# Mutations in an antibody Fv against a BRCT domain-containing protein

The starting design was an antibody Fv modelled against a BRCT domain-containing protein from Ignavibacteria. It sat across the last helix of the target sequence and a neighbouring loop. All structures and effects on binding described here were computed, and none was tested by experiment.

Target sequence: MFSKIIKISLFLFFAASVTNFAQDKLGNDTVDNLVNKLKQKVLLNDTQVKEVTLILSKYSASEKDEVNNIEKKIKKLLDARQKIKFEIIKKDWLKEVIESLE

Starting design: VH: QVQLVQSGAEVKKPGSSVKVSCKASGGDYYDIAVSWVRQAPGQGLEWMGGIIPVLDIPNYAQKFQGRVTITADESTSTAYMELSSLRSEDTAVYYCARRLRRRGRRRYTDIWGQGTMVTVSS VL: DIQMTQSPSTLSASVGDRVTITCRASQSISNKLAWYQQKPGKAPKLLIYKASNLESGVPSRFSGSGSGTEFTLTISSLQPDDFATYYCQQDDLSTGTFGGGTKVEIK

Structure prediction before any mutation:
Amino acid sequence: MFSKIIKISLFLFFAASVTNFAQDKLGNDTVDNLVNKLKQKVLLNDTQVKEVTLILSKYSASEKDEVNNIEKKIKKLLDARQKIKFEIIKKDWLKEVIESLE
Amino acid sequence: QVQLVQSGAEVKKPGSSVKVSCKASGGDYYDIAVSWVRQAPGQGLEWMGGIIPVLDIPNYAQKFQGRVTITADESTSTAYMELSSLRSEDTAVYYCARRLRRRGRRRYTDIWGQGTMVTVSS
Amino acid sequence: DIQMTQSPSTLSASVGDRVTITCRASQSISNKLAWYQQKPGKAPKLLIYKASNLESGVPSRFSGSGSGTEFTLTISSLQPDDFATYYCQQDDLSTGTFGGGTKVEIK
């Protein structure tokens, strides 16, 4: 009934959506570099590295508040010692996130 | 087609202050960065300072630290630079330079105002 | 503050010449360098960002290279519209010292 038409429509929709996000999102190598820098500065564990990678993978040029959303999401992942470290370095690191979108 | 409109020319006395405005209009953009750059007659470009509005972090050239204040008002799309304790050496054209990002585009647009002449004379 | 040293300060050239302008930073700035063109009575215009990327609408005869402390702007074949003053800038988004400028004059 709907399998081939729906699959073709969903494929075209997903292809268009992926293209749009790729044009306004960070590349994978850039995300990895930013995450590794944060890992070193606040001592992220492997689970937190994966979670921050996902957060940065969704960062886009679509809204000006996206950087503030990244900050909030990262803080939710951190323990008390990591939060202290993050507060010291976050302005420099968030500036690099903004610059990396280019 | 965004446009930057700076406030008009000013003549100031030594020791006073000047506040120059820089309004963006003509599009759906947001600021990545705002910089203020001056140029004295016959001289090169001199960076005074800048701000990343979303992070609310101003940065000032050491030469101007303590005399310059740079702010941005998102609601009016207007950036400001205030320079205090004016001297004759502050006579220059003052440019605002803004890096504006259109929603959904990664690359910002670098746009400069036309400049504001500030003359400091006794 | 980072110091940017630009050379030469003045350069005489003819249409068709290959023009090279150099910029040196007092410490490493990675690729965070911009090049601007300025004509008399006009605001500067961005040509090159992140050392080597051509800004949209800038002719392909302009190119930038370098990283760290040494940077070069090249105009492969000078055109009449290219007689202007050129500035490098350490461009760290909200931070940026300019070089002293290079005036490119007709020979």

Numbering is sequential along each chain, without an antibody scheme. VH Ile32, Ile52, Leu55 and Ile57 lay against the target helix from Lys91 to Ile98, while VL Asp92, Lys32 and Lys50 paired with target Lys95, Glu99 and Glu102, respectively. VH Tyr30 and the arginine-rich CDR-H3 met the target loop around Ala61.

1. The binder bearing VH Arg107→Gly and VL Ser94→Asp was predicted to stick to the target better than the starting design. In CDR-H3, Arg107 had only grazed target Glu102, whereas glycine made a backbone hydrogen bond with target Leu101. In CDR-L3, Ser94 had hardly reached target Lys95, whereas aspartate formed salt bridges with both Lys91 and Lys95. Either the flexible backbone or the complementary charge could have helped. Both mutations were carried forward.

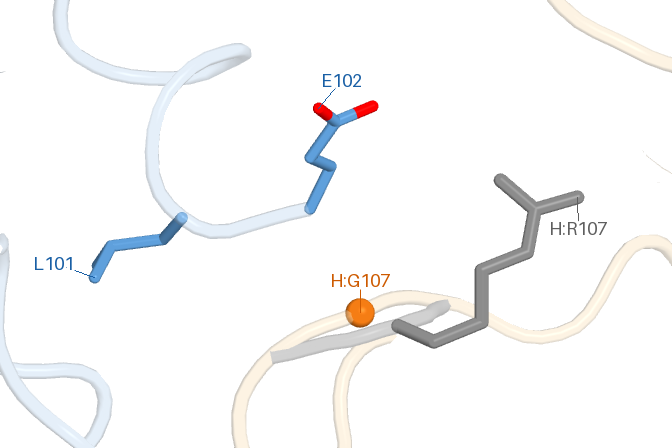
VH Arg107→Gly by target Leu101 and Glu102, with the old binder laid onto the new pose, the old side chain gray, the new residue orange and the target blue. In every panel, a dashed line is a polar contact in that particular model; only those that persist from model to model count as bonds in the text.

2. Binding was examined for VH Ile52→His with VH Arg106→Gln, and the prediction was a large loss relative to the running best. Ile52 in CDR-H2 had rested against target Lys95. Arg106 in CDR-H3 had touched target Gln23, Asp24 and Leu101 and hydrogen-bonded to the backbone of Lys25 and Ser100. Glutamine may have been too short to span these segments, but the candidate could not be placed reliably and neither mutation was isolated.

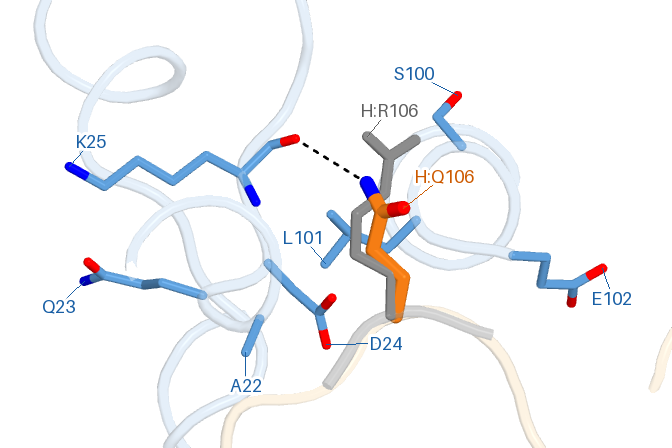
VH Arg106→Gln, with target Gln23, Asp24, Lys25, Ser100 and Leu101.

3. The variant with VH Asp31→Thr and VL Glu55→Gln probably bound more strongly, according to the model. Neither position, in CDR-H1 and CDR-L2, touched the target steadily before or after. Elsewhere, VH Arg99 and Arg101 gained salt bridges to target Glu102 as VL Lys50 lost its own, and VH Ile32 and Val54 lost hydrophobic contacts. Removing two negative charges may have made this acidic region easier to approach. Both mutations were kept.

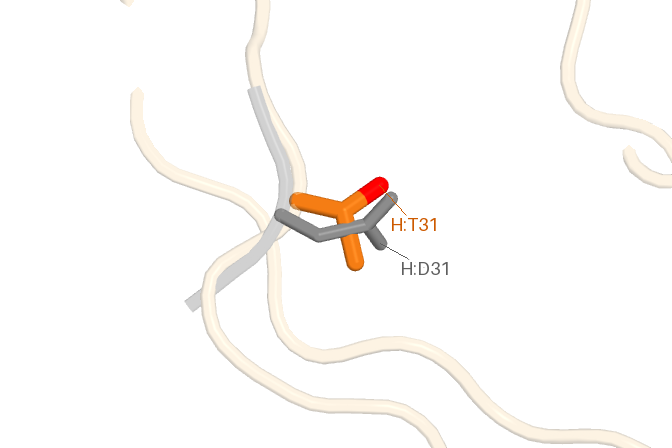
VH Asp31→Thr, with no target residue close enough to draw.

4. VH Tyr30→Met and VH Arg99→Asn were tried together, and modelled binding dropped sharply. Tyr30 in CDR-H1 had hydrogen-bonded to the backbone of target Ala61 and lain against Ala61, Glu63 and Lys64. Arg99 in CDR-H3 had paired with target Glu102. No dependable pose emerged, so the missing hydroxyl, ring and positive charge were only possible causes.

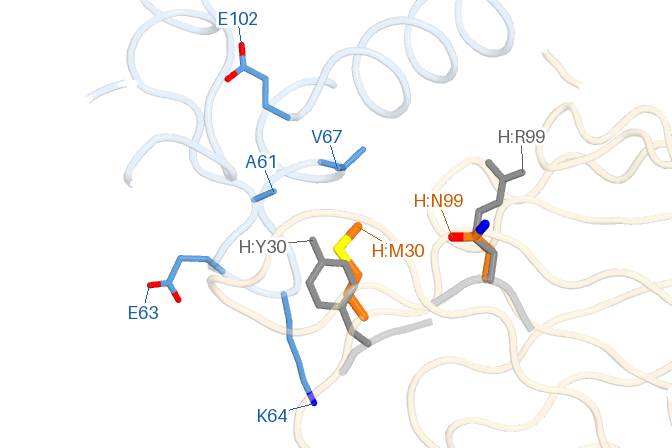
VH Tyr30→Met and Arg99→Asn, with target Ala61, Glu63, Lys64 and Glu102.

5. The binder with VH Ile57→Asp and VH Arg101→Tyr was predicted to underperform the running best by a wide margin. In CDR-H2, aspartate kept isoleucine's contact with target Lys91 and added a salt bridge and a hydrogen bond. In CDR-H3, Arg101 had touched target Ala61 and Leu101, bonded to the Ile98 backbone and paired with Glu102. Tyrosine instead met target Asp24, Ala61 and Ser62, and VH Arg99 also lost Glu102. These losses plausibly outweighed the new charge pair.

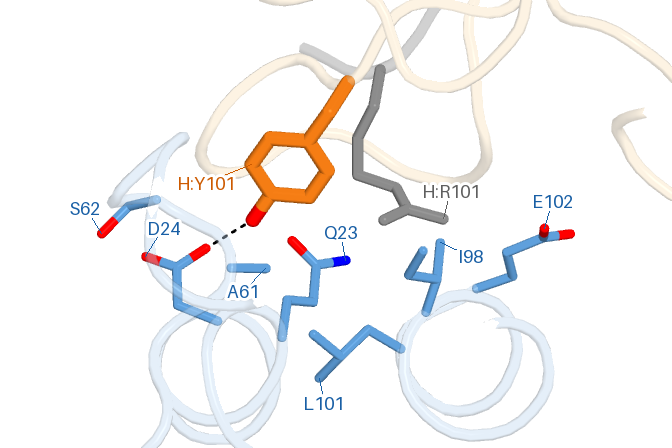
VH Arg101→Tyr, with target Asp24, Ala61, Ser62, Ile98 and Glu102.

6. The binder bearing VH Arg99→His and VH Gly104→Asn was expected to stick far worse than the running best. In CDR-H3, Asn104 preserved glycine's backbone bond to target Ala61 and added contact with Ser62, but His99 made no lasting contact. The salt bridges from VH Arg99 and Arg101 to target Glu102 both disappeared, a likely cost even though VL Lys50 regained its own.

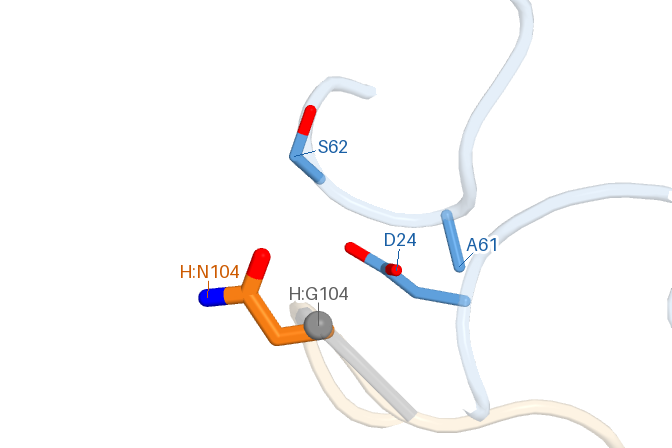
VH Gly104→Asn, with target Asp24, Ala61 and Ser62.

7. For VH Arg101→Phe with VH Arg103→Tyr, the computed result was a large loss of binding relative to the running best. Arg103 in CDR-H3 had only brushed target Ala61 and Ser62, so suspicion fell more on Arg101, whose polar bonds phenylalanine could not make. The candidate had no trustworthy pose with which to check this.

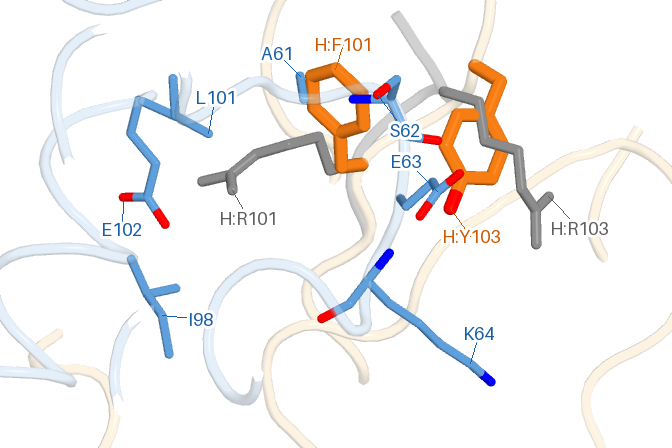
VH Arg101→Phe and Arg103→Tyr laid onto the earlier pose, with target Ala61, Ser62, Ile98 and Glu102.

8. The VH Arg106→Pro variant probably bound less strongly, by prediction. Arginine had linked the target's Gln23 to Lys25 stretch with Ser100 and Leu101, whereas proline, short and unable to donate hydrogen bonds, merely skimmed Asp24. VH Arg101 also lost its salt bridge to target Glu102, suggesting that the disturbance spread along CDR-H3.

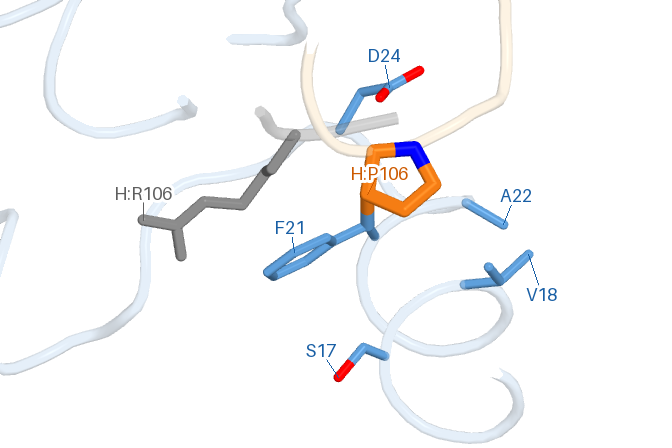
VH Arg106→Pro, with the old binder laid onto the new pose near target Phe21, Ala22 and Asp24.

9. VH Ile52→Leu and VL Lys32→Asn were tried, and binding fell steeply in the model. Ile52 had leaned on target Lys95, and Lys32 in CDR-L1 had formed a salt bridge with target Glu99. Leucine changed the shape at one site and asparagine removed the charge at the other. The candidate's placement was uncertain, and either could have mattered.

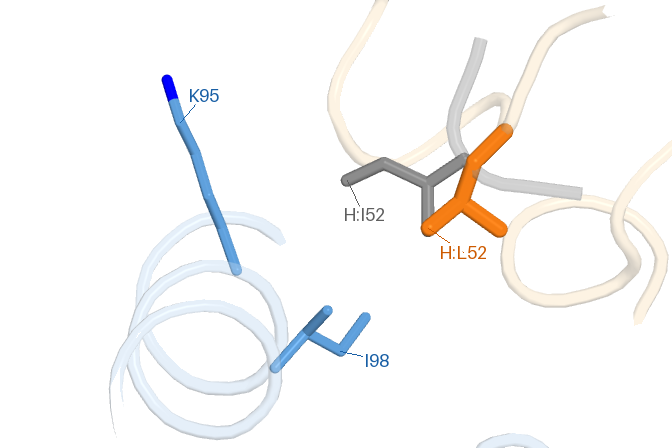
VH Ile52→Leu, with target Lys95 and Ile98.

10. The binder with VH Arg101→Ile was computed to fall far short of the running best. No reliable pose was found, but this lone mutation tied the loss to the position. A short, branched hydrocarbon could replace neither arginine's salt bridge to target Glu102 nor its hydrogen bond to Ile98, which probably explained the result.

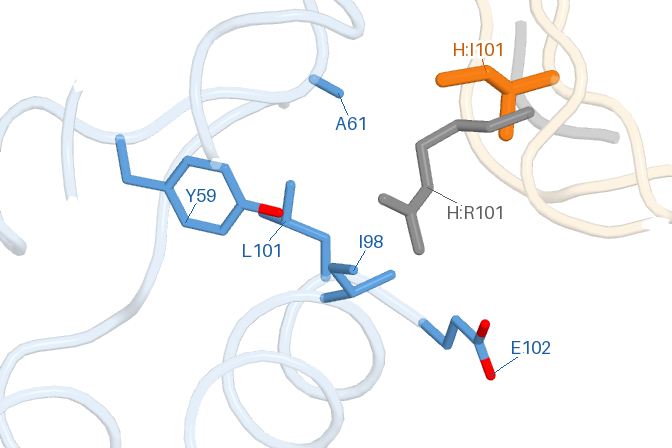
VH Arg101→Ile laid onto the earlier pose, with target Ala61, Ile98, Leu101 and Glu102.

11. The binder bearing VH Tyr30→His and VH Arg101→Tyr was predicted to stick much less well than the running best. Both original residues had touched target Ala61, and the new contacts could not be established. Losing the arginine may have been enough, leaving the effect of histidine's smaller ring unknown.

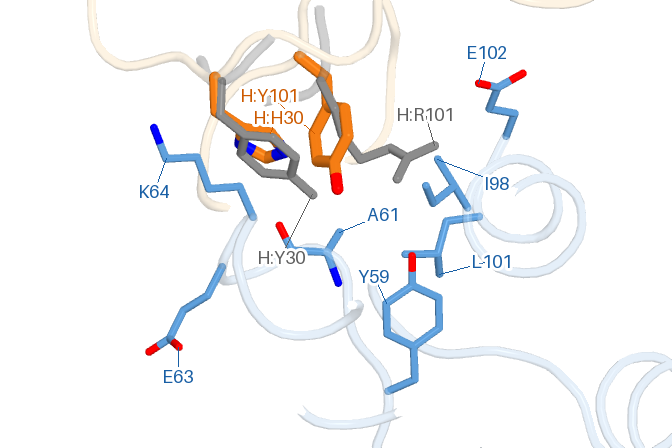
VH Arg101→Tyr and Tyr30→His laid onto the earlier pose, with target Ala61, Glu63, Lys64 and Glu102.

12. Binding was examined for VH Asp110→Thr, and the prediction was a gain over the running best. Neither residue at this CDR-H3 position made steady contact with the target, and no contacts changed elsewhere, so they did not explain the gain. A longer-range benefit from removing negative charge was one possibility. The mutation was carried forward.

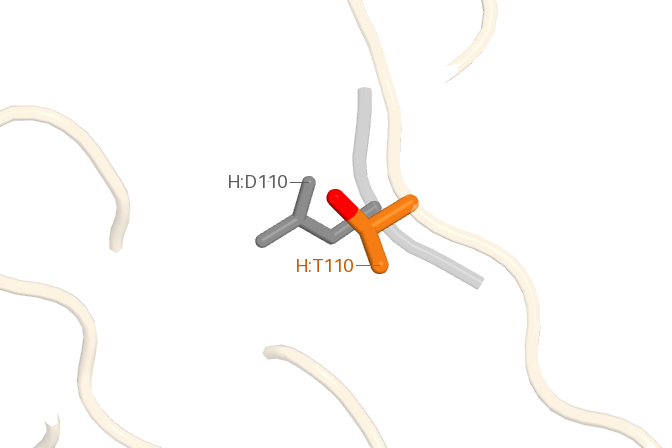
VH Asp110→Thr, with no target residue near enough to draw.

13. The VH Tyr30→Leu variant probably bound less strongly, as modelled. Leucine still touched target Lys64 but gave up tyrosine's contacts with Ala61 and Glu63, including the backbone hydrogen bond. Framework residue VH Glu74 lost its salt bridge to target Lys64, and VH Arg101 lost its polar bonds. The tyrosine thus seemed to help seat the wider interface.

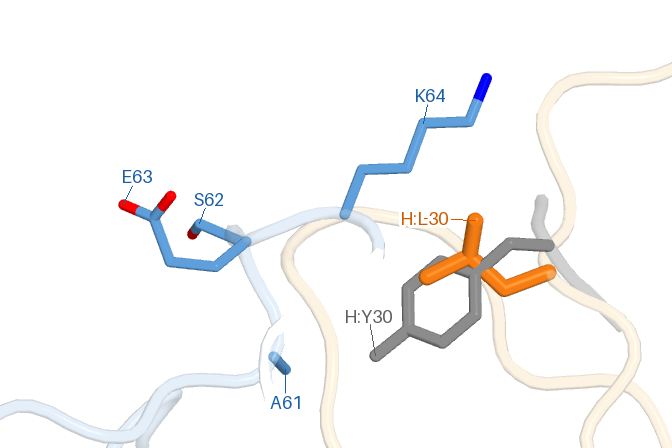
VH Tyr30→Leu, with target Ala61, Ser62, Glu63 and Lys64.

14. VH Arg101→Met was tried, and predicted binding dropped heavily. Methionine lay against target Lys64 and kept none of arginine's contacts. VH Arg103 gained a salt bridge to target Asp65, but VH Tyr30 and Glu74 lost contacts nearby. A long, flexible side chain was apparently insufficient without the charged, hydrogen-bonding tip.

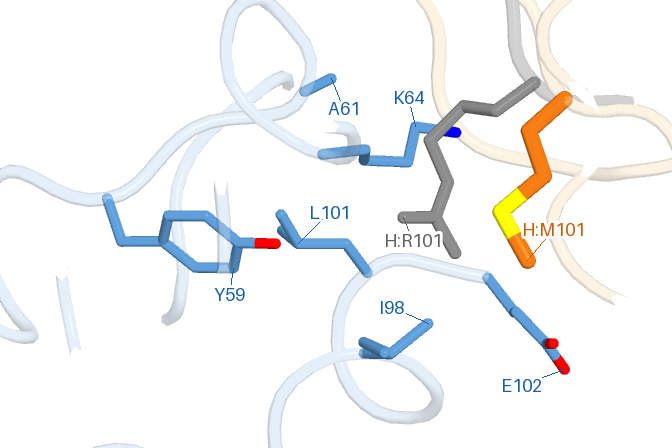
VH Arg101→Met, with target Ala61, Lys64, Ile98 and Glu102.

15. The binder with VH Arg99→His and VH Arg101→Pro greatly underperformed the running best in predicted binding. Both arginines had paired with target Glu102, and proline may also have distorted CDR-H3. The model settled on no convincing pose, and the two effects could not be separated.

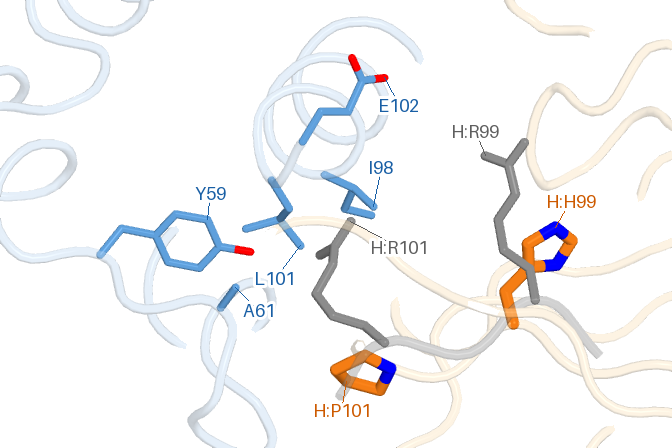
VH Arg101→Pro and Arg99→His, with target Ala61, Ile98, Leu101 and Glu102.

The best design overall was candidate 12, predicted to bind far better than the start and modelled with a confident interface. It carried VH Asp31→Thr, Arg107→Gly and Asp110→Thr, with VL Glu55→Gln and Ser94→Asp.

Final design: VH: QVQLVQSGAEVKKPGSSVKVSCKASGGDYYTIAVSWVRQAPGQGLEWMGGIIPVLDIPNYAQKFQGRVTITADESTSTAYMELSSLRSEDTAVYYCARRLRRRGRRGYTTIWGQGTMVTVSS VL: DIQMTQSPSTLSASVGDRVTITCRASQSISNKLAWYQQKPGKAPKLLIYKASNLQSGVPSRFSGSGSGTEFTLTISSLQPDDFATYYCQQDDLDTGTFGGGTKVEIK

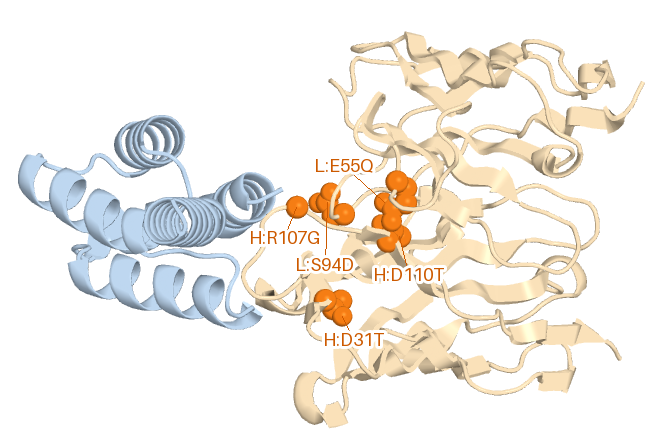
The whole final complex, with the target pale blue, the binder pale orange and the side chains that differ from the start as orange spheres.

Against this target, the predictions favored long, positive, hydrogen-bonding side chains in CDR-H3. The clearest case was VH Arg101, which reached target Glu102 and the Ile98 backbone, and every candidate that replaced it fared far worse. VH Arg106 tied together the target backbone at Lys25 and Ser100. VH Arg99 and VL Lys32, facing target Glu102 and Glu99, also appeared to need their charge, although they were only changed alongside other residues. At VH position 30, the predictions preferred tyrosine's ring and hydroxyl against the target's Ala61 loop.

The favored design also kept hydrophobic VH Leu55 and VL Leu93 against target Ile98, placed VH Gly107 beside the target's Leu101 backbone, and met target Lys95 with VL Asp92 and Asp94. Away from the contacts, it had neutral residues in place of acids at VH 31, VH 110 and VL 55. The predictions argued against aromatic or aliphatic replacements for VH Arg101, proline at VH 106, smaller side chains at VH 30, and changes that pulled the CDR-H3 arginines away from target Glu102.